Side-chain swaps in a minibinder against a HicB-like antitoxin

The surface this binder covers, on a bacterial HicB-like antitoxin domain protein, includes an exposed strand edge and a hydrophobic patch, flanked by an acidic stretch of helix and a polar loop.

Target sequence: MAIILKERATALTAIVEPSDGKYVIVCPELDLAAEGDTLEAAFEDLIEMAIDYAEQYMEEYDRFSQSPNRAAHAPFIQAIHAMGSKEHVKTLFT

Starting 68-residue minibinder: SIDILPEKFRNPSEISEEELERIVEILREDPDIEVFVEKEGDNLYHIFIKDKKGRYQGIPIDDFLLPQ

Predicted structure:
């Protein structure tokens, strides 16, 4: 019996960049970033962006996954889509 | 003003300078966004936009160079 207990193929990264009294959080794997007055606010916005992008991506998956600039996003998009909730998506970030 | 982050994005566009100029020209028609370009090498650019809410995203070139 083969048991497939796998984490997502890759975790997402959240890089914090302080900037002039605010915080910018960068997700380099998806080429997204969000700015906020607090670290928590910026991270919440980043997660919302990632979820929105994943929904758009899945709606046009064939076109997006074949695009030169979006093809590398596909594994992360599939992981986000599979999680289904903001709280679960947060667990993809290291 | 753009010095914060874009070198951290990992998916640059492999395009010519001429293609870059066309993409930037199209993007600049939208007054609600700010367009940024960072050269990573010959024919290799990061293109990203910032909206009024402080949200940044990299620009997929397929929307500008491929048939719709």
């Amino acid at each position: 019996m083969a048991i497939i207990l796998k984490e997502r193929a890759t975790a997402l990264t959240a890089i914090v960049e302080p900037s002039d009294g605010k915080y910018v959080i960068v997700c380099p794997e998806l080429d997204l970033a969000a700015e906020g007055d607090t670290l928590e606010a910026a991270f919440e916005d980043l997660i919302e962006m990632a979820i929105d992008y994943a929904e758009q991506y899945m709606e046009e998956y064939d076109r997006f996954s074949q695009s030169p600039n979006r093809a590398a996003h596909a594994p992360f998009i599939q992981a986000i889509h599979a999680m289904g909730s903001k709280e679960h998506v947060k667990t993809l970030f290291t | 003003s753009i010095d914060i982050l874009p070198e951290k994005f990992r998916n640059p566009s492999e395009i010519s300078e001429e293609e870059l100029e066309r993409i930037v020209e199209i993007l600049r028609e939208d007054p609600d966004i700010e367009v940024f370009v960072e050269k990573e090498g010959d024919n290799l650019y990061h293109i990203f936009i910032k909206d009024k809410k402080g949200r940044y995203q990299g620009i997929p070139i397929d929307d500008f160079l491929l048939p719709q």

All structures and outcomes here come from computational predictions evaluated at the interface, not from measurements. Each step makes one swap in the baseline, the best binder so far.

Q: Binder Q57, in the third strand, only grazes target D31 and L32. How does Q57H fare?

A: It ranks worse and is dropped. The variant cannot be placed reliably on the target, perhaps because a rigid ring fits poorly where binder and target strands pair.

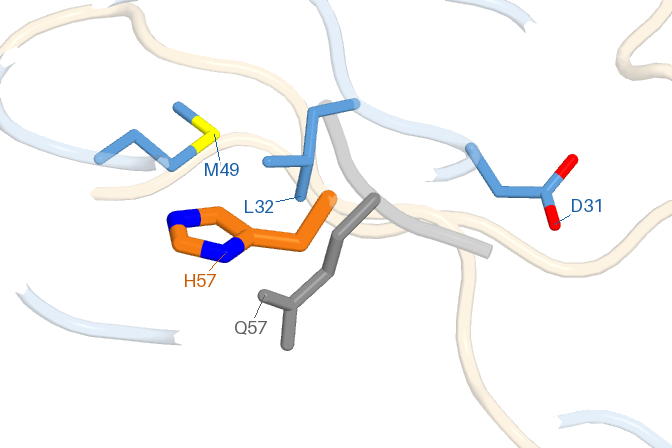
Q57H near target D31, L32 and M49, with the old side chain gray, the new one orange and target residues blue. These views use one predicted model apiece and draw its polar contacts as dashes; some don't hold up in repeat predictions, and the text doesn't count them.

Q: In the binder's first helix, I4 rests against target E17. What does I4E do?

A: The ranking is about level, so I4 stays. The glutamate finds no lasting partner, which suggests that the original contact contributes little.

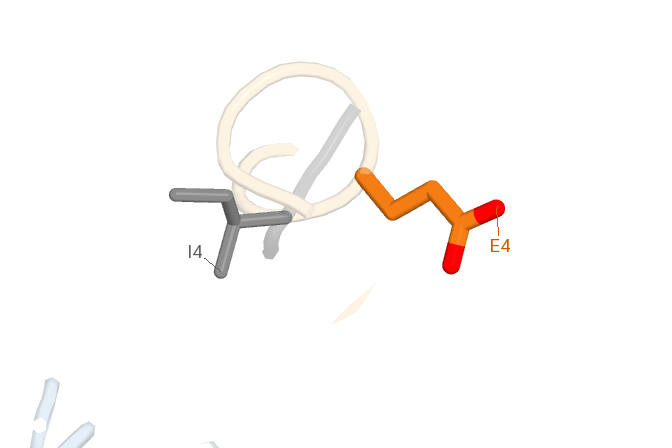
I4E, with the old binder overlaid on the new pose and no target residue close enough to draw.

Q: Binder loop residue F9 nestles among target V26, D31, L32 and A33. What follows from F9N?

A: The predicted effect is negative, and F9 is retained. No dependable pose emerges. A small polar amide probably cannot replace a phenyl ring on this largely hydrophobic patch.

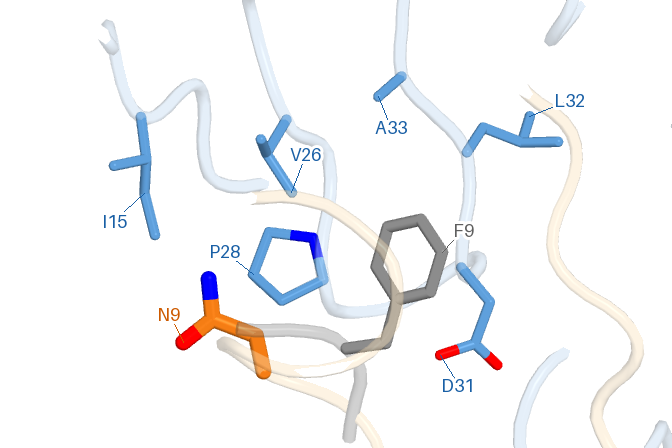
F9N overlaid on the earlier pose, near target V26, D31, L32 and A33.

Q: S13, in the same binder loop, just brushes target N69. How does S13Q compare?

A: It outperforms the baseline in silico and is carried forward. Q13 lies against target N69 and hydrogen-bonds to it, plausibly thanks to its longer reach. Other contacts shift too: binder P6 replaces L5 against target V26.

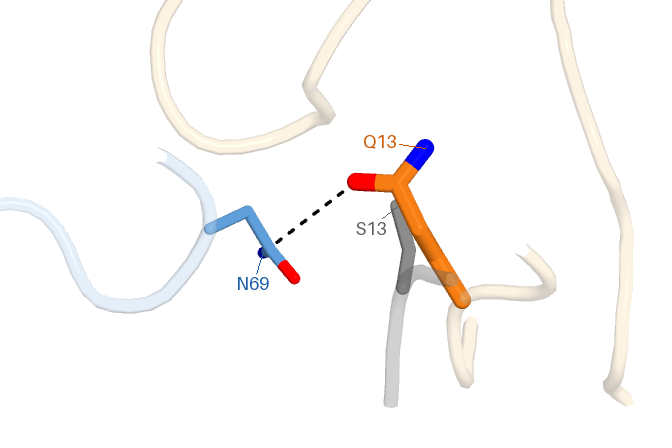
S13Q beside target N69.

Q: Binder K8, in the first helix, touches target I15. What happens with K8Y?

A: This step brings a predicted gain, and Y8 joins the baseline. Tyrosine covers target I15, E17 and V26 and hydrogen-bonds to E17, while binder I4 and L5 regain their contacts. A ring with a polar tip seems suited to this border between greasy and charged surface.

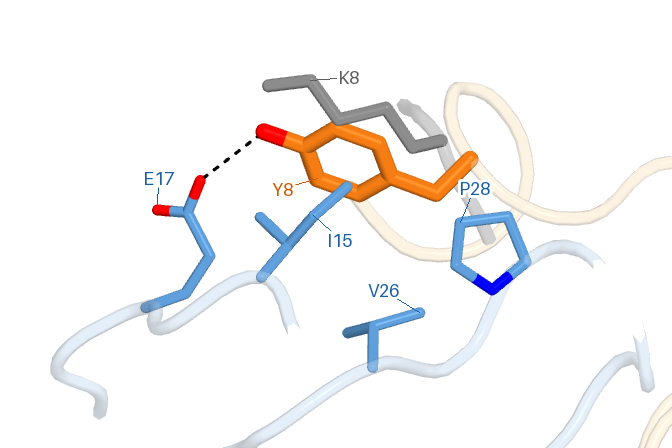
K8Y with target I15, E17, V26 and P28.

Q: From the binder's third strand, R55 forms salt bridges with target D45 and E48 and leans on M49. Does R55I matter?

A: The predicted effect is neutral, so R55 remains. Isoleucine gives up the salt bridges but sits against target A34, D45 and M49, and that packing may compensate.

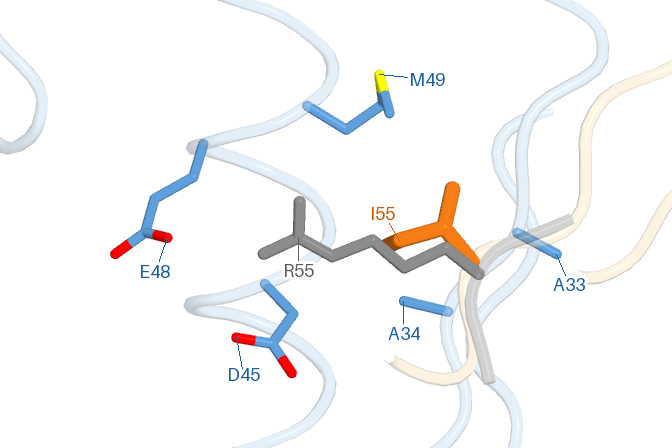
R55I with target A34, D45, E48 and M49.

Q: Next along that strand, binder Y56 pairs its backbone with target A33, rests on it, and hydrogen-bonds to E35. What about Y56F?

A: It ranks about the same and is not adopted. Phenylalanine keeps both interactions with target A33 and loses the bond to E35, so the hydroxyl appears dispensable.

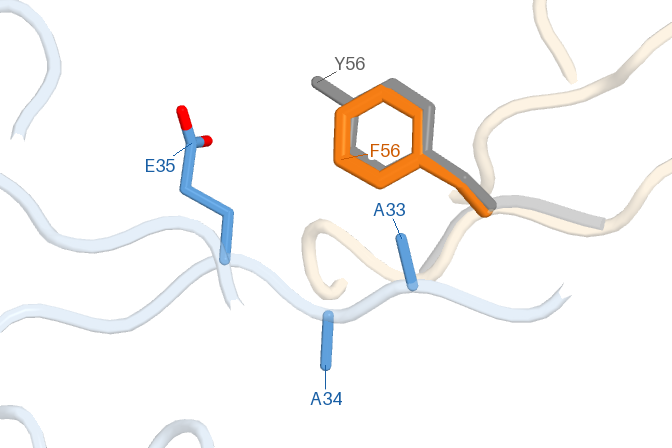
Y56F with target A33, A34 and E35.

Q: Binder L5, in the first helix, contacts target V26. How does L5F rank?

A: It is inferior by the score, and leucine stays. The ring reaches target V24, V26 and A33, but binder F9 loses target A33, and binder R10 loses target P28 and D31. The extra bulk may displace the neighboring loop.

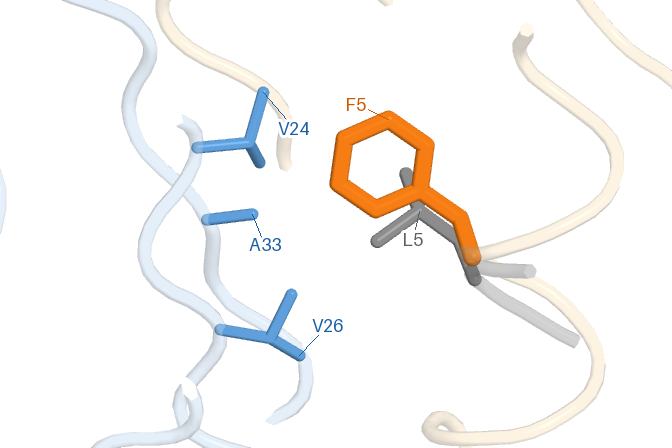
L5F with target V24, V26 and A33.

Q: F48, in the binder's second strand, has no persistent contact with the target. What does F48I change?

A: The predicted gain is large, and I48 enters the baseline. It makes no stable target contact either. Elsewhere, binder L5 reaches target A33, binder N11 adds a backbone hydrogen bond to target D31, and binder R10 loses its salt bridge to target E29. Repacking within the binder may be responsible, but the contacts do not explain the size of the effect.

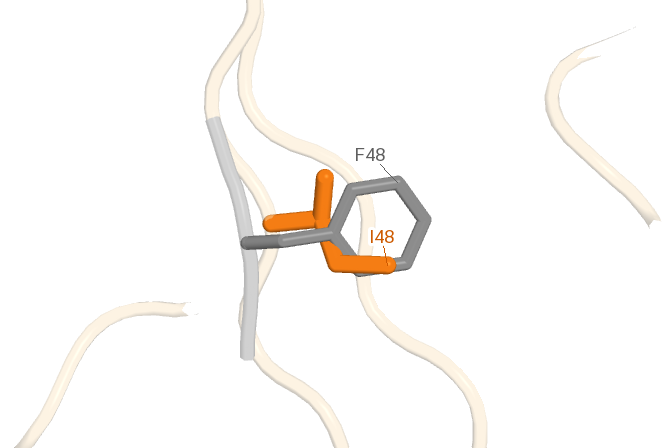
F48I, with no target residue near enough to show.

Q: Binder I4 still lies against target E17. What is the effect of I4R?

A: The variant underperforms in silico and is set aside. Arginine keeps the contact and adds a salt bridge to target E17, while binder D62 loses its bond to the backbone of target N69. A possibly exposed charge pair may be worth too little to offset that change.

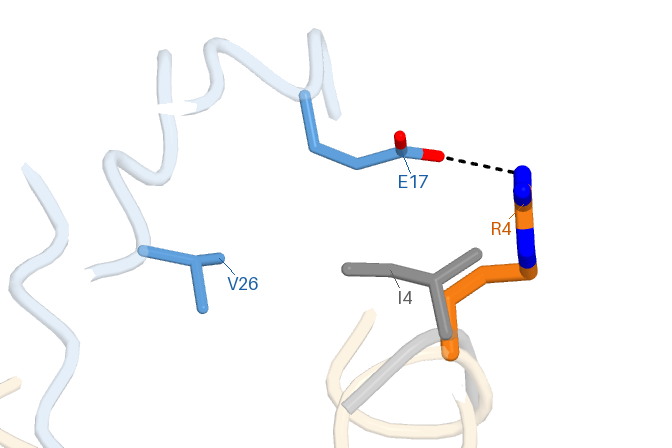
I4R with target E17 and V26.

Q: Binder loop residue D62 hydrogen-bonds to target S67 and to both the side chain and backbone of N69. How does D62S do?

A: The result is a predicted loss, so D62 is kept. Serine holds only target S67, probably being too short to engage N69 as well.

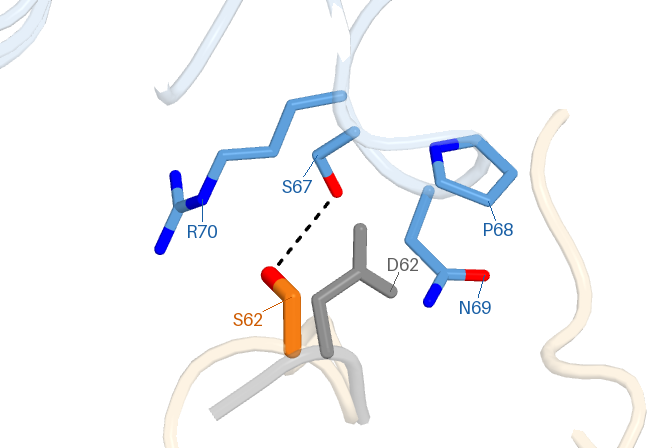
D62S with target S67, P68, N69 and R70.

Q: In the current baseline, binder Q57 sits against target L32. What comes of Q57I?

A: It roughly ties, leaving the baseline unchanged. Isoleucine also touches target L32. Binder R10 and N11 gain contacts while Q13 and P60 lose some, and these shifts may cancel.

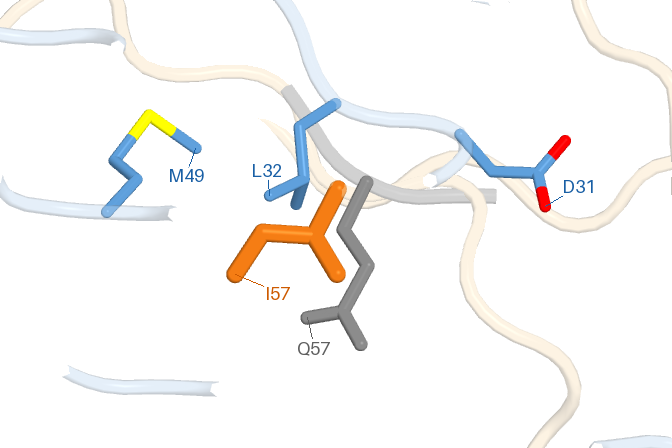
Q57I with target D31, L32 and M49.

Q: Binder loop residue R10 lies against target P28, and its backbone hydrogen-bonds to target D31. Where does R10N land?

A: It ranks far worse and is discarded. Asparagine keeps the D31 bond and trades packing on P28 for a hydrogen bond to its backbone. Binder N11 shifts from target D31 to N69, suggesting that arginine helps hold this loop in place.

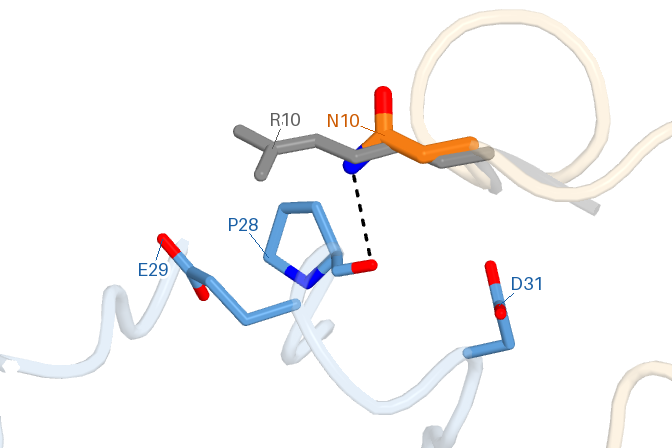
R10N with target P28, E29 and D31.

Q: Binder R55 touches target D45 and M49 and pairs its charge with D45 and E48. How does R55K compare?

A: The predicted loss is large, and arginine stays. Lysine still touches D45 and M49 but forms neither salt bridge, and binder Y56 loses its bond to target E35. Since isoleucine is tolerated without the bridges, the likelier problem is an unpaired charge with no added packing.

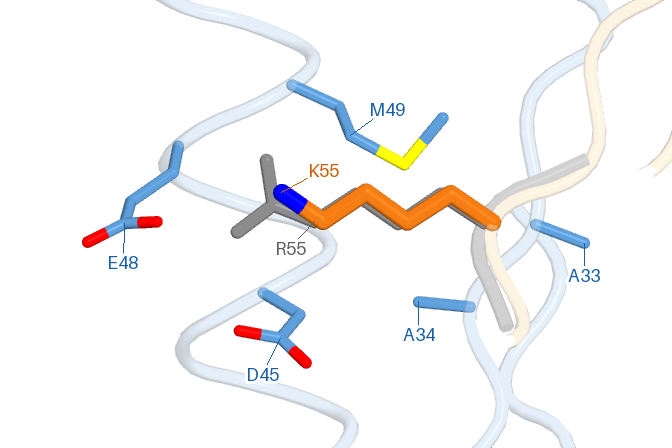
R55K with target D45, E48 and M49.

Q: E25, in the binder's second helix, has no regular partner on the target. What does E25A do?

A: The ranking hardly moves, and the swap is not kept. Alanine also has no lasting target contact, so this side chain probably matters little to the interface.

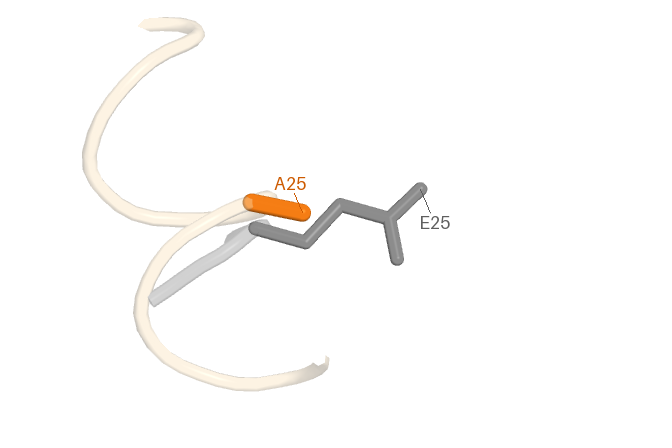
E25A, with no target residue within drawing range.

Q: Binder D62 links target S67 and N69 through hydrogen bonds. What happens with D62A?

A: It is far inferior by the score, so aspartate remains. The prediction yields no trustworthy placement. Alanine's side chain cannot make even the bond that serine retains, which may explain the steeper loss.

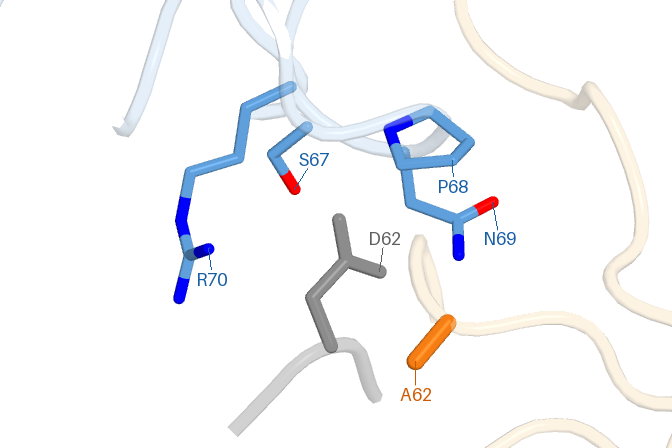
D62A overlaid on the earlier pose, with target S67, P68, N69 and R70.

Q: Binder loop residue D63 forms salt bridges with target R63 and R70. How does D63E fare?

A: Its predicted effect is negative, and the baseline stands. Glutamate pairs only with target R70, and binder N11, Q13 and Q57 give up existing contacts. The extra length seems to move the charge from where it can engage both arginines.

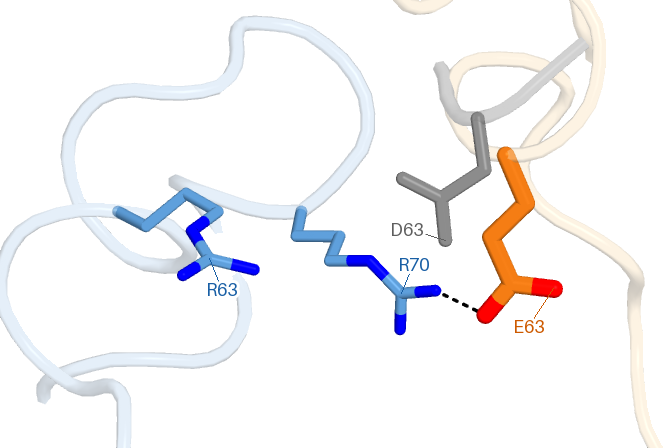
D63E with target R63 and R70.

The best design overall carries S13Q, K8Y and F48I. It ranks far better than the start, and its interface is predicted with confidence.

Final sequence: SIDILPEYFRNPQEISEEELERIVEILREDPDIEVFVEKEGDNLYHIIIKDKKGRYQGIPIDDFLLPQ

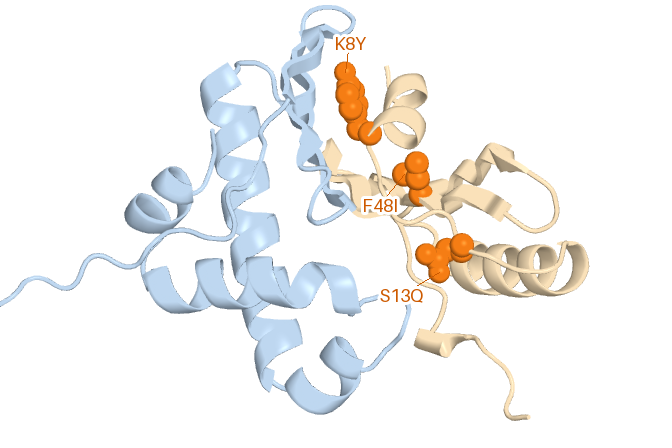
The final complex, with the target pale blue, the binder pale orange and the changed side chains as orange spheres.

The predictions favor a binder strand whose backbone, at G54, Y56 and G58, pairs with target E35, A33 and D31. Over the hydrophobic patch around target V26, they favor leucine at binder position 5, tyrosine at 8 and phenylalanine at 9, followed by arginine at 10. The target's polar loop is best met by binder Q13 and D62 for hydrogen bonds, and its nearby arginines by the short acid D63. Facing the acidic helix, binder position 55 accepts arginine or isoleucine. Away from the contact surface, isoleucine is strongly preferred to phenylalanine at binder position 48.

The predictions disfavor arginine at binder position 4, phenylalanine at 5, asparagine at 9 or 10, histidine at 57, and serine or alanine at 62. Conserving charge is no safeguard either, since lysine at 55 and glutamate at 63 both bring predicted losses.